# Side-chain substitutions in a minibinder against thioredoxin

The target was thioredoxin from Paenibacillus.

Target sequence: MTLKEWSEQDLLAWTPATTEAVEPEFPENAAEGHLAHSEPRYIFFYTPLCGTCKVGERMLEVVQALNPRTAMGRCNINFSPLLARNWQIESVPCLVRWQQGAMDKKYRFDDVQELHRWMNVTTNG

Starting minibinder sequence: NNFSDETILKLIAALYKEEDEKEVFRQLAKMSEEEKDRFARAYSLLEKEAEKALEEGNEEAYEAFFSEEILERVLRKLRQ

Modelled complex:
């Protein structure tokens, strides 16, 4: 199962920018489930010519299968210059966790166990 | 509940072969939190064994994931 493709425009509409936000056009294409306001969203930045991105994406597909309610998609950084600059995405692969305006970034994708834990720290339990 | 370590390794093998992935994903979604943690650990241990085989210049590295010796080594580490 492949991660959903999210455009720069989608992400700018869904997240508060450091500049004034554009009105969301978020639900135009989907019978998407509703996300609770407090739930994190995960964005995997990649390029098509990046071998480590393919490995990282495969790991994320496994982690999402373990947690199917996780809101996650991928974004081609070649088409996302505003996000690359404003979110300071320094390299790919990069997984961003966005939650209530807070942003955390992860560049290492060498270990499925560590990735699983990072994405599920403080799950209600 | 019904996810023995051997079942976990079979699910990982199916993902690498890209066989029955939808069924594998459906099974993963049924795991308890403890079983999910164990699955993720098994996945990482197996990947590390495969990486060691590649570093040794073994052209059979892709099959190393499923050799009895590697599977037994991973099972032993899981039970620690």
């Amino acid at each position: 199962m492949t991660l959903k493709e999210w455009s720069e425009q989608d992400l700018l509409a869904w997240t508060p920018a450091t500049t004034e936000a554009v009105e969301p056009e978020f639900p135009e294409n989907a019978a998407e489930g509703h996300l609770a306001h407090s739930e994190p969203r995960y964005i995997f930045f990649y390029t098509p010519l990046c071998g480590t991105c393919k490995v990282g994406e495969r790991m994320l597909e496994v982690v999402q299968a373990l947690n199917p309610r996780t809101a996650m998609g991928r974004c081609n950084i070649n088409f996302s210059p505003l996000l690359a600059r404003n979110w300071q995405i320094e390299s790919v692969p990069c997984l961003v966790r966005w939650q209530q305006g807070a942003m955390d970034k992860k560049y290492r994708f060498d270990d499925v166990q560590e990735l699983h834990r990072w994405m599920n720290v403080t799950t209600n339990g | 509940n019904n996810f023995s370590d051997e079942t976990i390794l079979k699910l990982i093998a199916a993902l690498y072969k890209e066989e029955d992935e939808k069924e594998v994903f459906r099974q993963l979604a049924k795991m308890s939190e403890e079983e999910k943690d164990r699955f993720a650990r098994a996945y990482s241990l197996l990947e590390k064994e495969a990486e060691k085989a590649l570093e040794e210049g073994n052209e059979e590295a892709y099959e190393a994931f499923f050799s009895e010796e590697i599977l037994e080594r991973v099972l032993r580490k899981l039970r620690q």

However plausible they seem, the structures and binding effects described here were predicted, not measured.

## The middle of helix 3 and the surrounding scaffold

The first mutant, A40N+Y43V, altered helix 3 of the binder, where A40 rested against target Q113 and H116, and Y43 against target V62 and V112. Predicted binding was far weaker, and the starting design remained the parent. The mutant could not be placed reliably on the target, so its contacts were unknown. Asparagine may have crowded a tight spot, or valine may have fallen short of the surface that tyrosine covered.

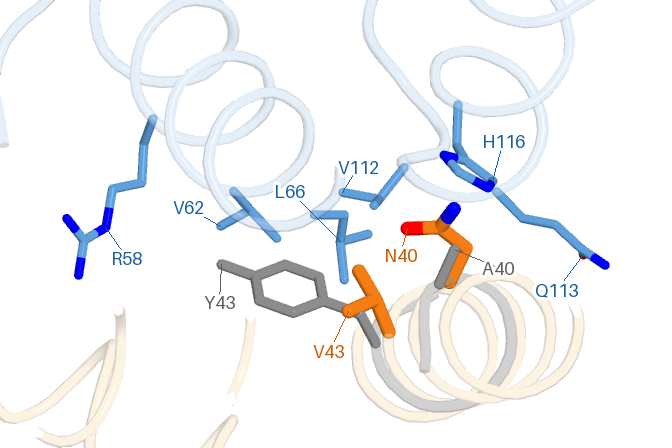
A40N+Y43V overlaid on the parent's pose, with old side chains in gray, new ones in orange, and target residues including V62, V112, Q113 and H116 in blue. The close-ups each come from a single predicted structure, whose polar contacts are dashed; the text follows the consensus of the predictions, so the two can differ.

E47Q replaced a helix 3 glutamate that only grazed target M59 and V112. The modelled interface improved, and this mutant became the parent. Q47 formed a hydrogen bond to the backbone of target V112. An amide can donate hydrogen bonds as well as accept them, and removing a negative charge near target D111 probably helped the side chain settle there.

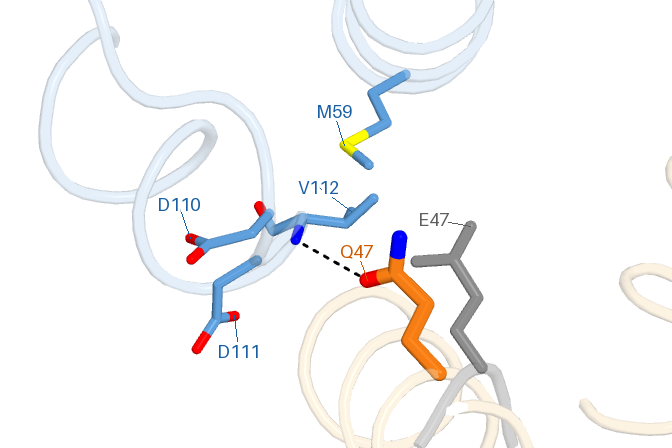
E47Q beside target M59, D110, D111 and V112.

I12A+A64G trimmed a residue in binder helix 1 and another in a loop, neither in lasting contact with the target. The result was a predicted gain, and both substitutions were carried forward. The new residues also stayed off the target, but binder E18 now leaned on target R58, and binder S44 and Q47 on target D111. A small adjustment of the fold may have seated the binder better, though neither substitution could be credited alone.

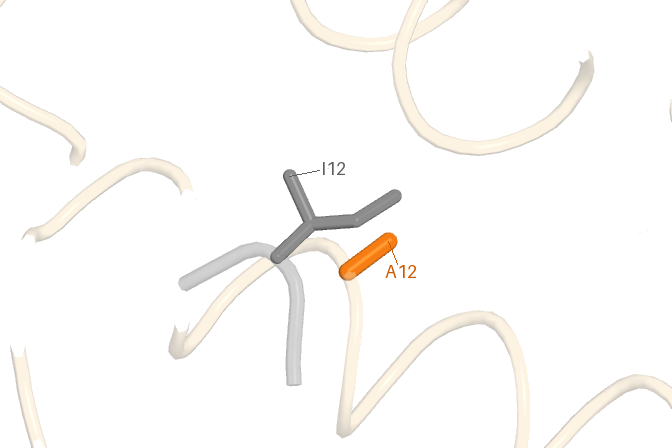
I12A, with no target residue near enough to be shown.

S44L changed a helix 3 serine that lay against target D111, hydrogen bonding to it and to the backbone of target V112 and Q113. The substitution was predicted to destabilize the complex greatly and was dropped. Leucine still touched D111 but made none of those bonds, and contacts shifted around binder E18, D37 and A40. The site, at the start of a target helix, apparently suited a small hydroxyl able to approach the backbone closely.

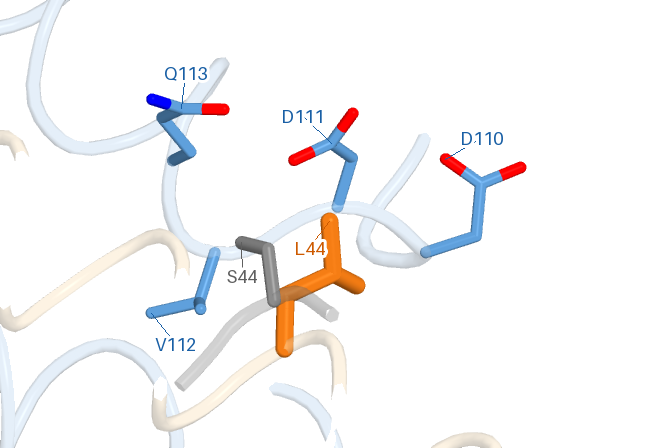
S44L among target D110, D111, V112 and Q113.

## The side facing target R58 through N67

In K36L+K48T, both substitutions removed helix 3 lysines. K36 had lain along target L66 and hydrogen bonded to its backbone, while K48, salt bridged to target D111 in the starting design, now only brushed it. By the model, this mutant was far less likely to bind, and the parent was kept. No dependable bound arrangement emerged. Leucine's inability to supply the lysine's hydrogen bond was a plausible cause, but threonine, which sits poorly in helices, could also have contributed.

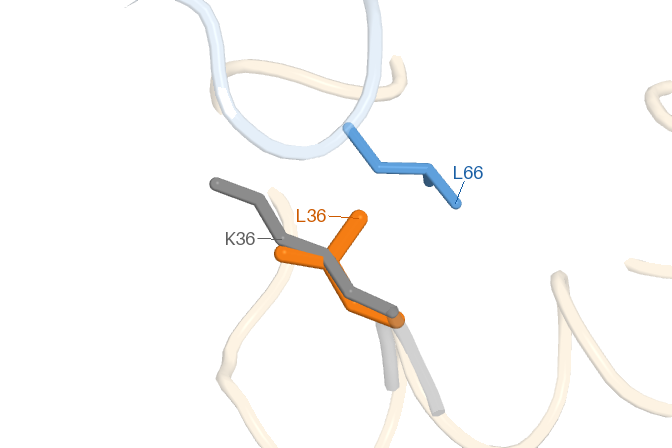
K36L superimposed on the parent's pose, next to target L66.

E21H+D37N replaced two binder acids: E21 in helix 2, salt bridged to target R58, and D37 in helix 3, hydrogen bonded to target H116. The modelled interface deteriorated sharply, so neither substitution was retained. H21 found no steady partner, and N37 kept only a faint contact with H116. Losing the charge pair with R58 probably mattered, although its share could not be separated from that of D37N.

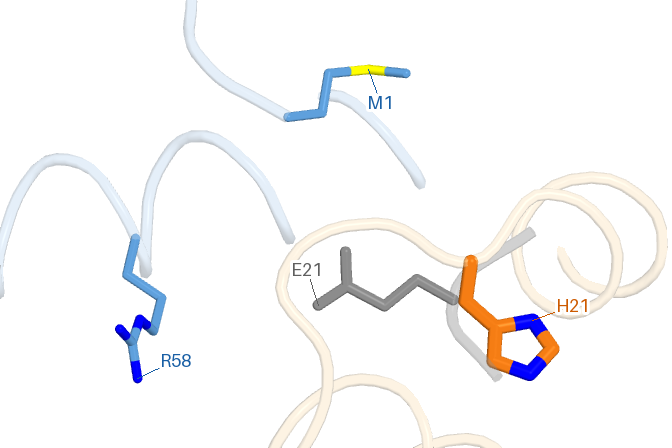
E21H with target M1 and R58.

Y43W enlarged the binder ring that covered target V62 and V112. It brought a large predicted loss and was discarded. Tryptophan kept both valines and also reached target R58, but binder Q47 lost its contact with target D111 and its bond to the V112 backbone. Binder D37 also traded target H116 for Q113 and R117. The bulkier ring seemed to win extra surface at the expense of the polar contacts one helical turn away.

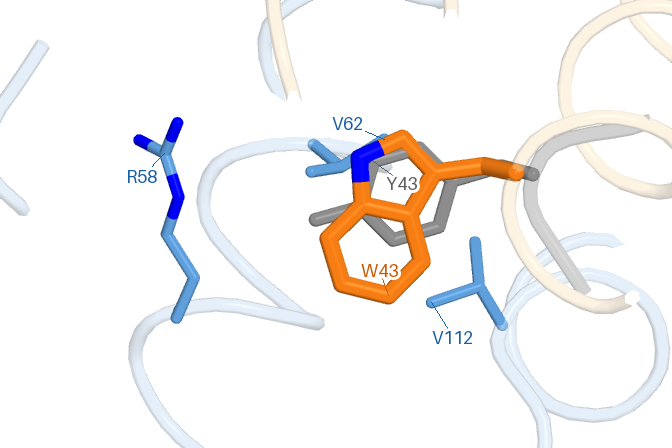
Y43W against target R58, V62 and V112.

E33N shortened and neutralized a glutamate early in helix 3 that scarcely reached target N67. Predicted binding was essentially unchanged, and the parent stayed. N33 had no persistent target contact, which suggested that the glancing touch had contributed little.

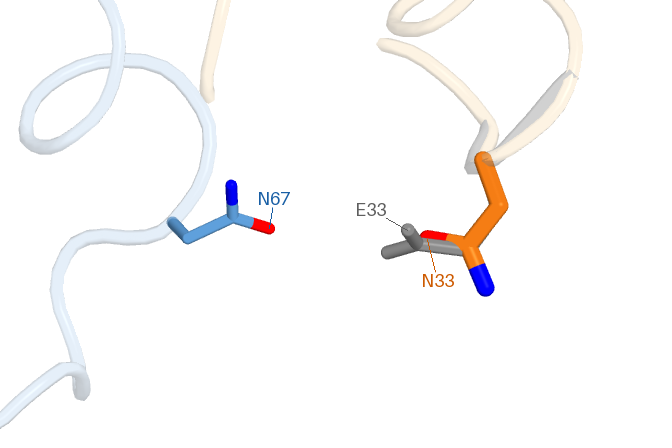
E33N near target N67.

## Along the contact face of helix 3

R41L exchanged a binder arginine that leaned on target Q113 for leucine. The modelled interface neither improved nor deteriorated appreciably, and arginine was retained. Leucine rested on the same glutamine, so this contact probably relied on the nonpolar part of the side chain more than on its charge.

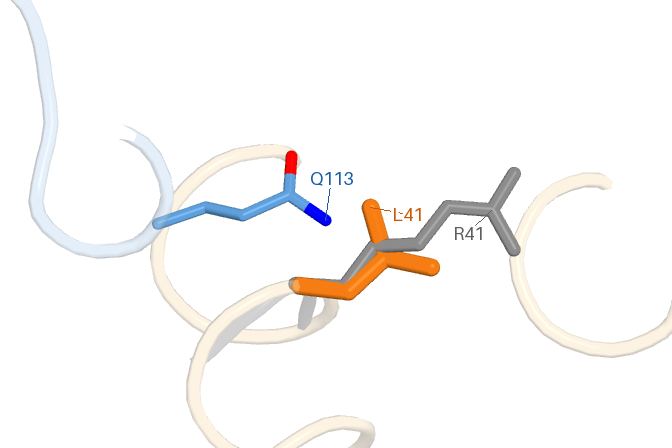
R41L alongside target Q113.

K36R+Y43F paired two conservative substitutions, at the binder lysine that held target L66 and the tyrosine over target V62 and V112. Predicted binding was much weaker, and the pair was set aside. Yet R36 preserved both the packing and the backbone hydrogen bond at L66, F43 still covered the valines, and binder Q47 added a contact with target M59. The contacts did not explain the loss or show which substitution caused it.

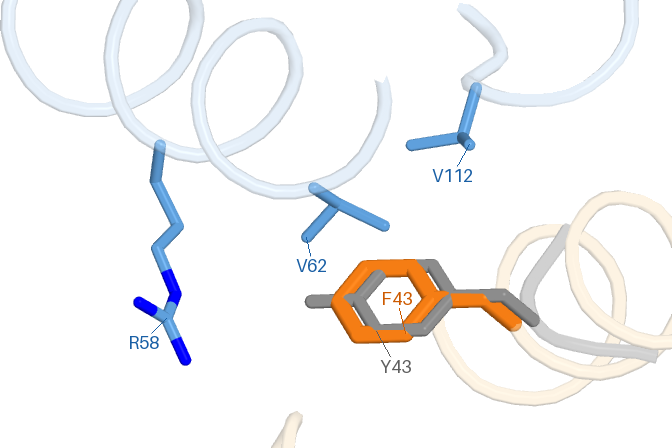
Y43F facing target R58, V62 and V112.

D37H+A40N altered two binder residues that met target H116, the aspartate through a hydrogen bond and the alanine through packing. The combination was predicted to destabilize the complex severely and was not adopted. H37 had no stable contact, while N40 lay against target L66. Among other shifts, L66 lost its packing with binder L28 and its backbone bond with binder K36. A larger residue at position 40 may have displaced these neighbors, consistent with the first mutant, but A40N was never tested alone.

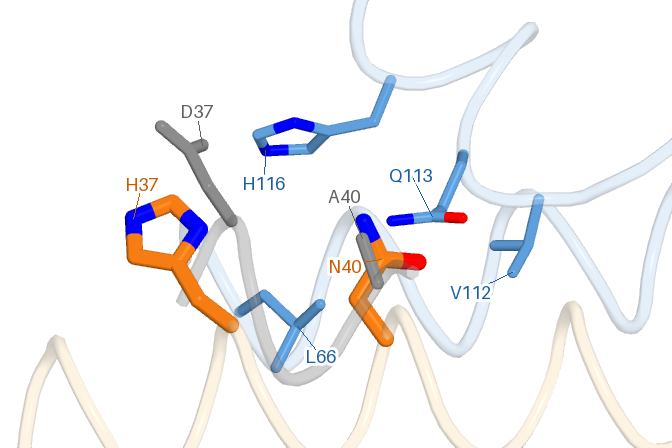
D37H+A40N with target L66, V112, Q113 and H116.

Q47R put a long, positive side chain in place of the binder glutamine that touched target D111 and bonded to the target V112 backbone. A large predicted loss followed, and glutamine stayed. Arginine gave up both interactions and lay against target M59, forming no salt bridge with D111. Fitting the backbone site appeared to count for more than offering an opposite charge.

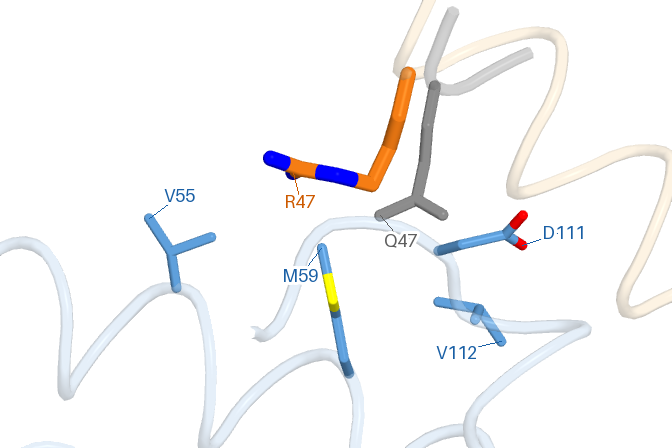
Q47R near target V55, M59, D111 and V112.

Q47L replaced the same glutamine, with its hold on target D111 and V112, by a nonpolar residue. This mutant was less likely to bind, by the model, and was also left behind. Leucine likewise settled on target M59, while binder S44 stopped packing against D111. Contact with methionine apparently could not repay the lost hydrogen bond, though leucine's smaller, uncharged side chain may have been easier to accommodate than arginine.

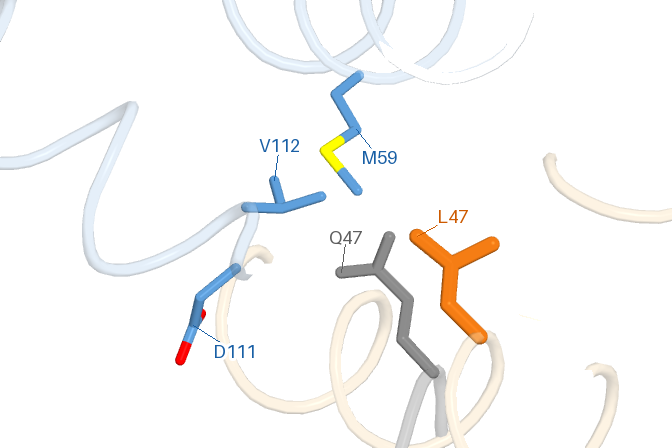
Q47L beside target M59, D111 and V112.

## The periphery and the center

K10E+E51D reversed a charge in binder helix 1 and shortened an acid in helix 3, at positions with no sustained target contact. There was no clear predicted gain or loss, so the parent was unchanged. Neither new residue engaged the target, which probably explained the tolerance.

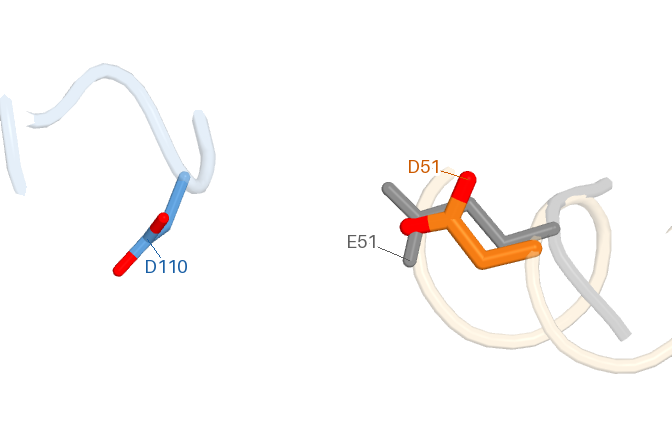
E51D with target D110.

E33D kept the negative charge of the binder glutamate that skimmed target N67 but shortened its reach. The mutant was about as likely to bind as the parent, by the model, and was not taken forward. Like asparagine before it, aspartate made no lasting contact, again suggesting that little depended on reaching N67.

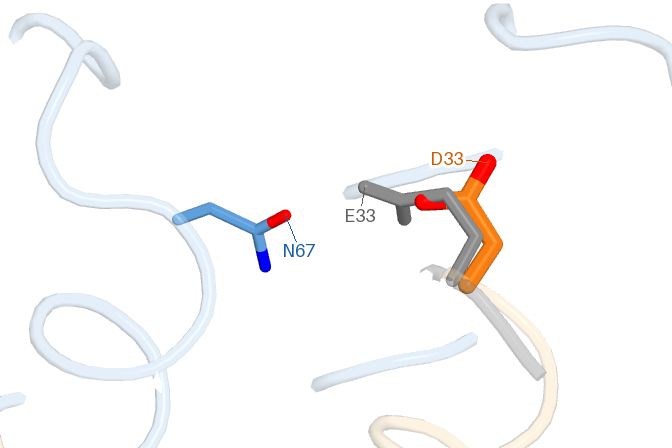
E33D next to target N67.

K36I+Y43E removed the binder amine that bonded to the target L66 backbone and put an acid in place of the ring over target V62 and V112. Predicted binding fell far below that of the parent, which was kept. The model found no trustworthy placement for the mutant. A charge against two valines would be costly, and isoleucine's side chain cannot hydrogen bond, so either substitution or both could have been responsible.

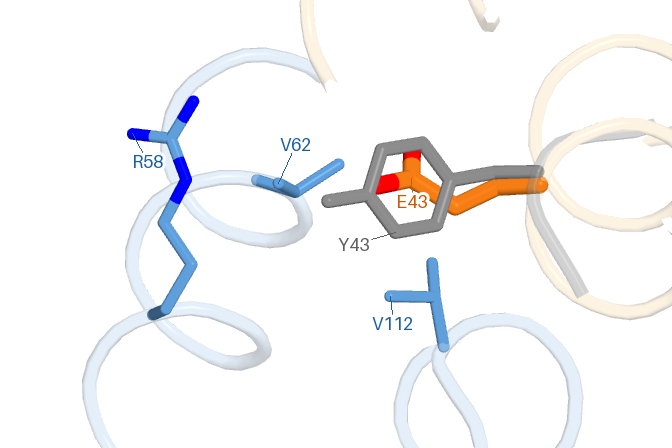
Y43E laid over the parent's pose, with target R58, V62 and V112.

N58D introduced a negative charge at a binder loop residue that had no regular contact with the target. The complex was predicted to be about as stable as before, and asparagine was retained. D58 also stayed clear of the target, presumably too distant for its charge to matter.

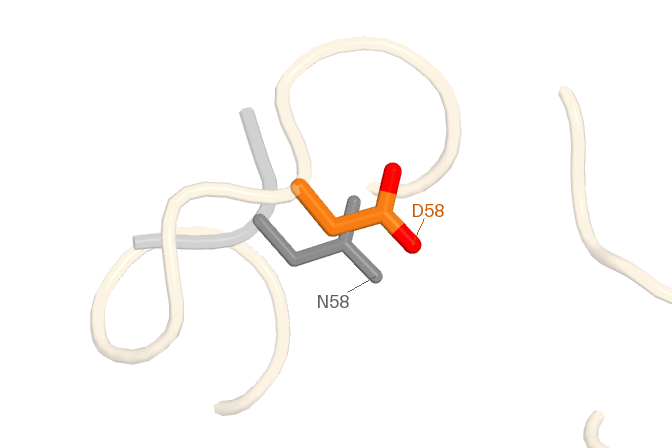
N58D, with no target residue close enough to appear.

## The patch around target A65 and L66

F39M swapped a helix 3 ring that rested on target L66 for a flexible side chain. The modelled interface deteriorated, and phenylalanine stayed. Methionine still met L66, but binder Q47 lost its packing on target D111 and binder D37 its bond to target H116. New salt bridges, from binder E18 to target R58 and from D37 to target R117, evidently did not compensate. The rigid ring may have held the helix in a better position.

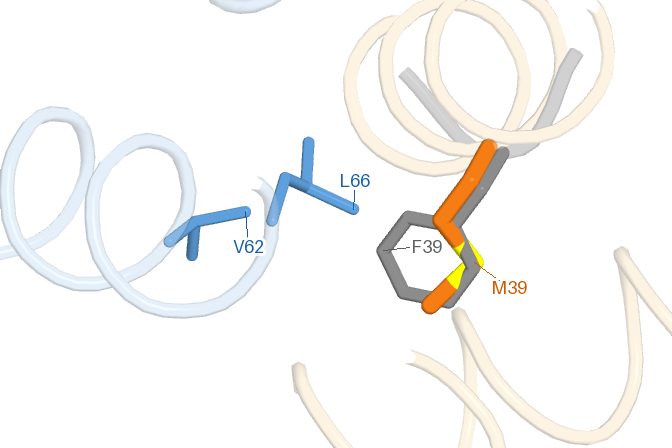
F39M against target V62 and L66.

F25I placed a smaller, branched side chain in binder helix 2, where phenylalanine had touched target M1 and A65. The substitution was predicted to stabilize the complex, and the mutant became the parent. Isoleucine kept the contact with M1 and gave up the one with A65. No new contact accounted for the gain, although the smaller residue may have fitted with less strain.

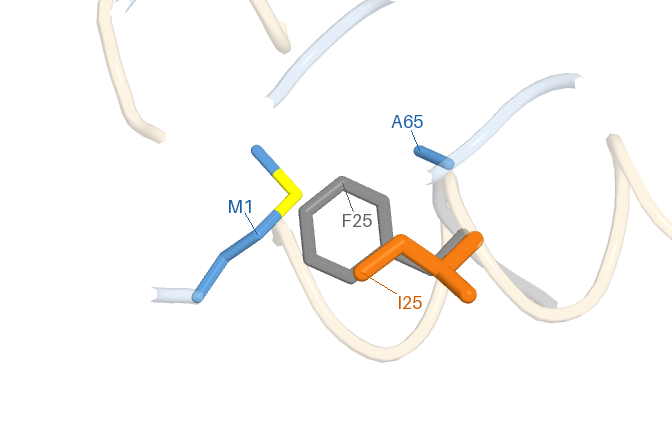
F25I with target M1 and A65.

## The interface as a whole

The best design carried I12A+F25I+E47Q+A64G. Its predicted binding was far stronger than that of the starting design, and its interface was modelled with confidence.

Final minibinder sequence: NNFSDETILKLAAALYKEEDEKEVIRQLAKMSEEEKDRFARAYSLLQKEAEKALEEGNEEAYEGFFSEEILERVLRKLRQ

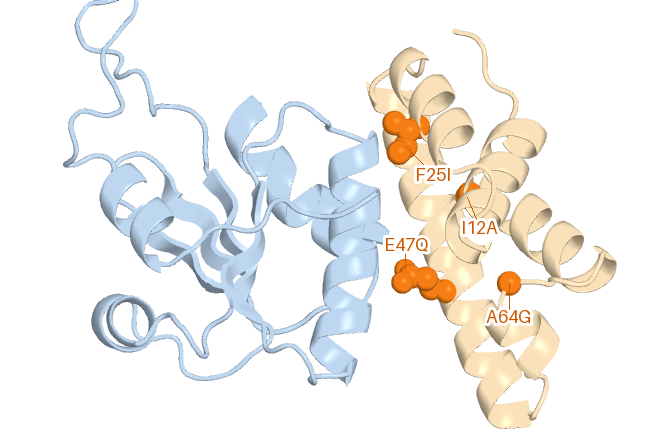
The whole final complex, with the target in pale blue, the binder in pale orange and the side chains that differ from the start as orange spheres.

The predictions favored neutral hydrogen-bonding side chains against target D111, V112 and Q113: a small serine at binder position 44 and a glutamine at 47, both reaching the target backbone. Over the neighboring nonpolar surface, they favored binder Y43 on target V62 and V112, binder F39 on target L66, and binder I25 on target M1. Binder L15 and L28 also lined this surface but were never varied.

With less certainty, because the evidence came from paired substitutions, the predictions favored keeping binder E21 opposite target R58, K36 at the target L66 backbone, and D37 and a small A40 near target H116. They also favored I12A+A64G outside the contact surface. Binder positions 10, 33, 41, 51 and 58 tolerated what was tried without benefiting.

The choices to avoid, by the model, were leucine at binder position 44, a charged or nonpolar residue at 47, tryptophan at 43 and methionine at 39. Every mutant that replaced binder K36 or Y43 showed a large predicted loss, even with conservative substitutions. Overall, the predictions favored side chains sized to cover the target's nonpolar patch while leaving the hydrogen bonds to its backbone intact.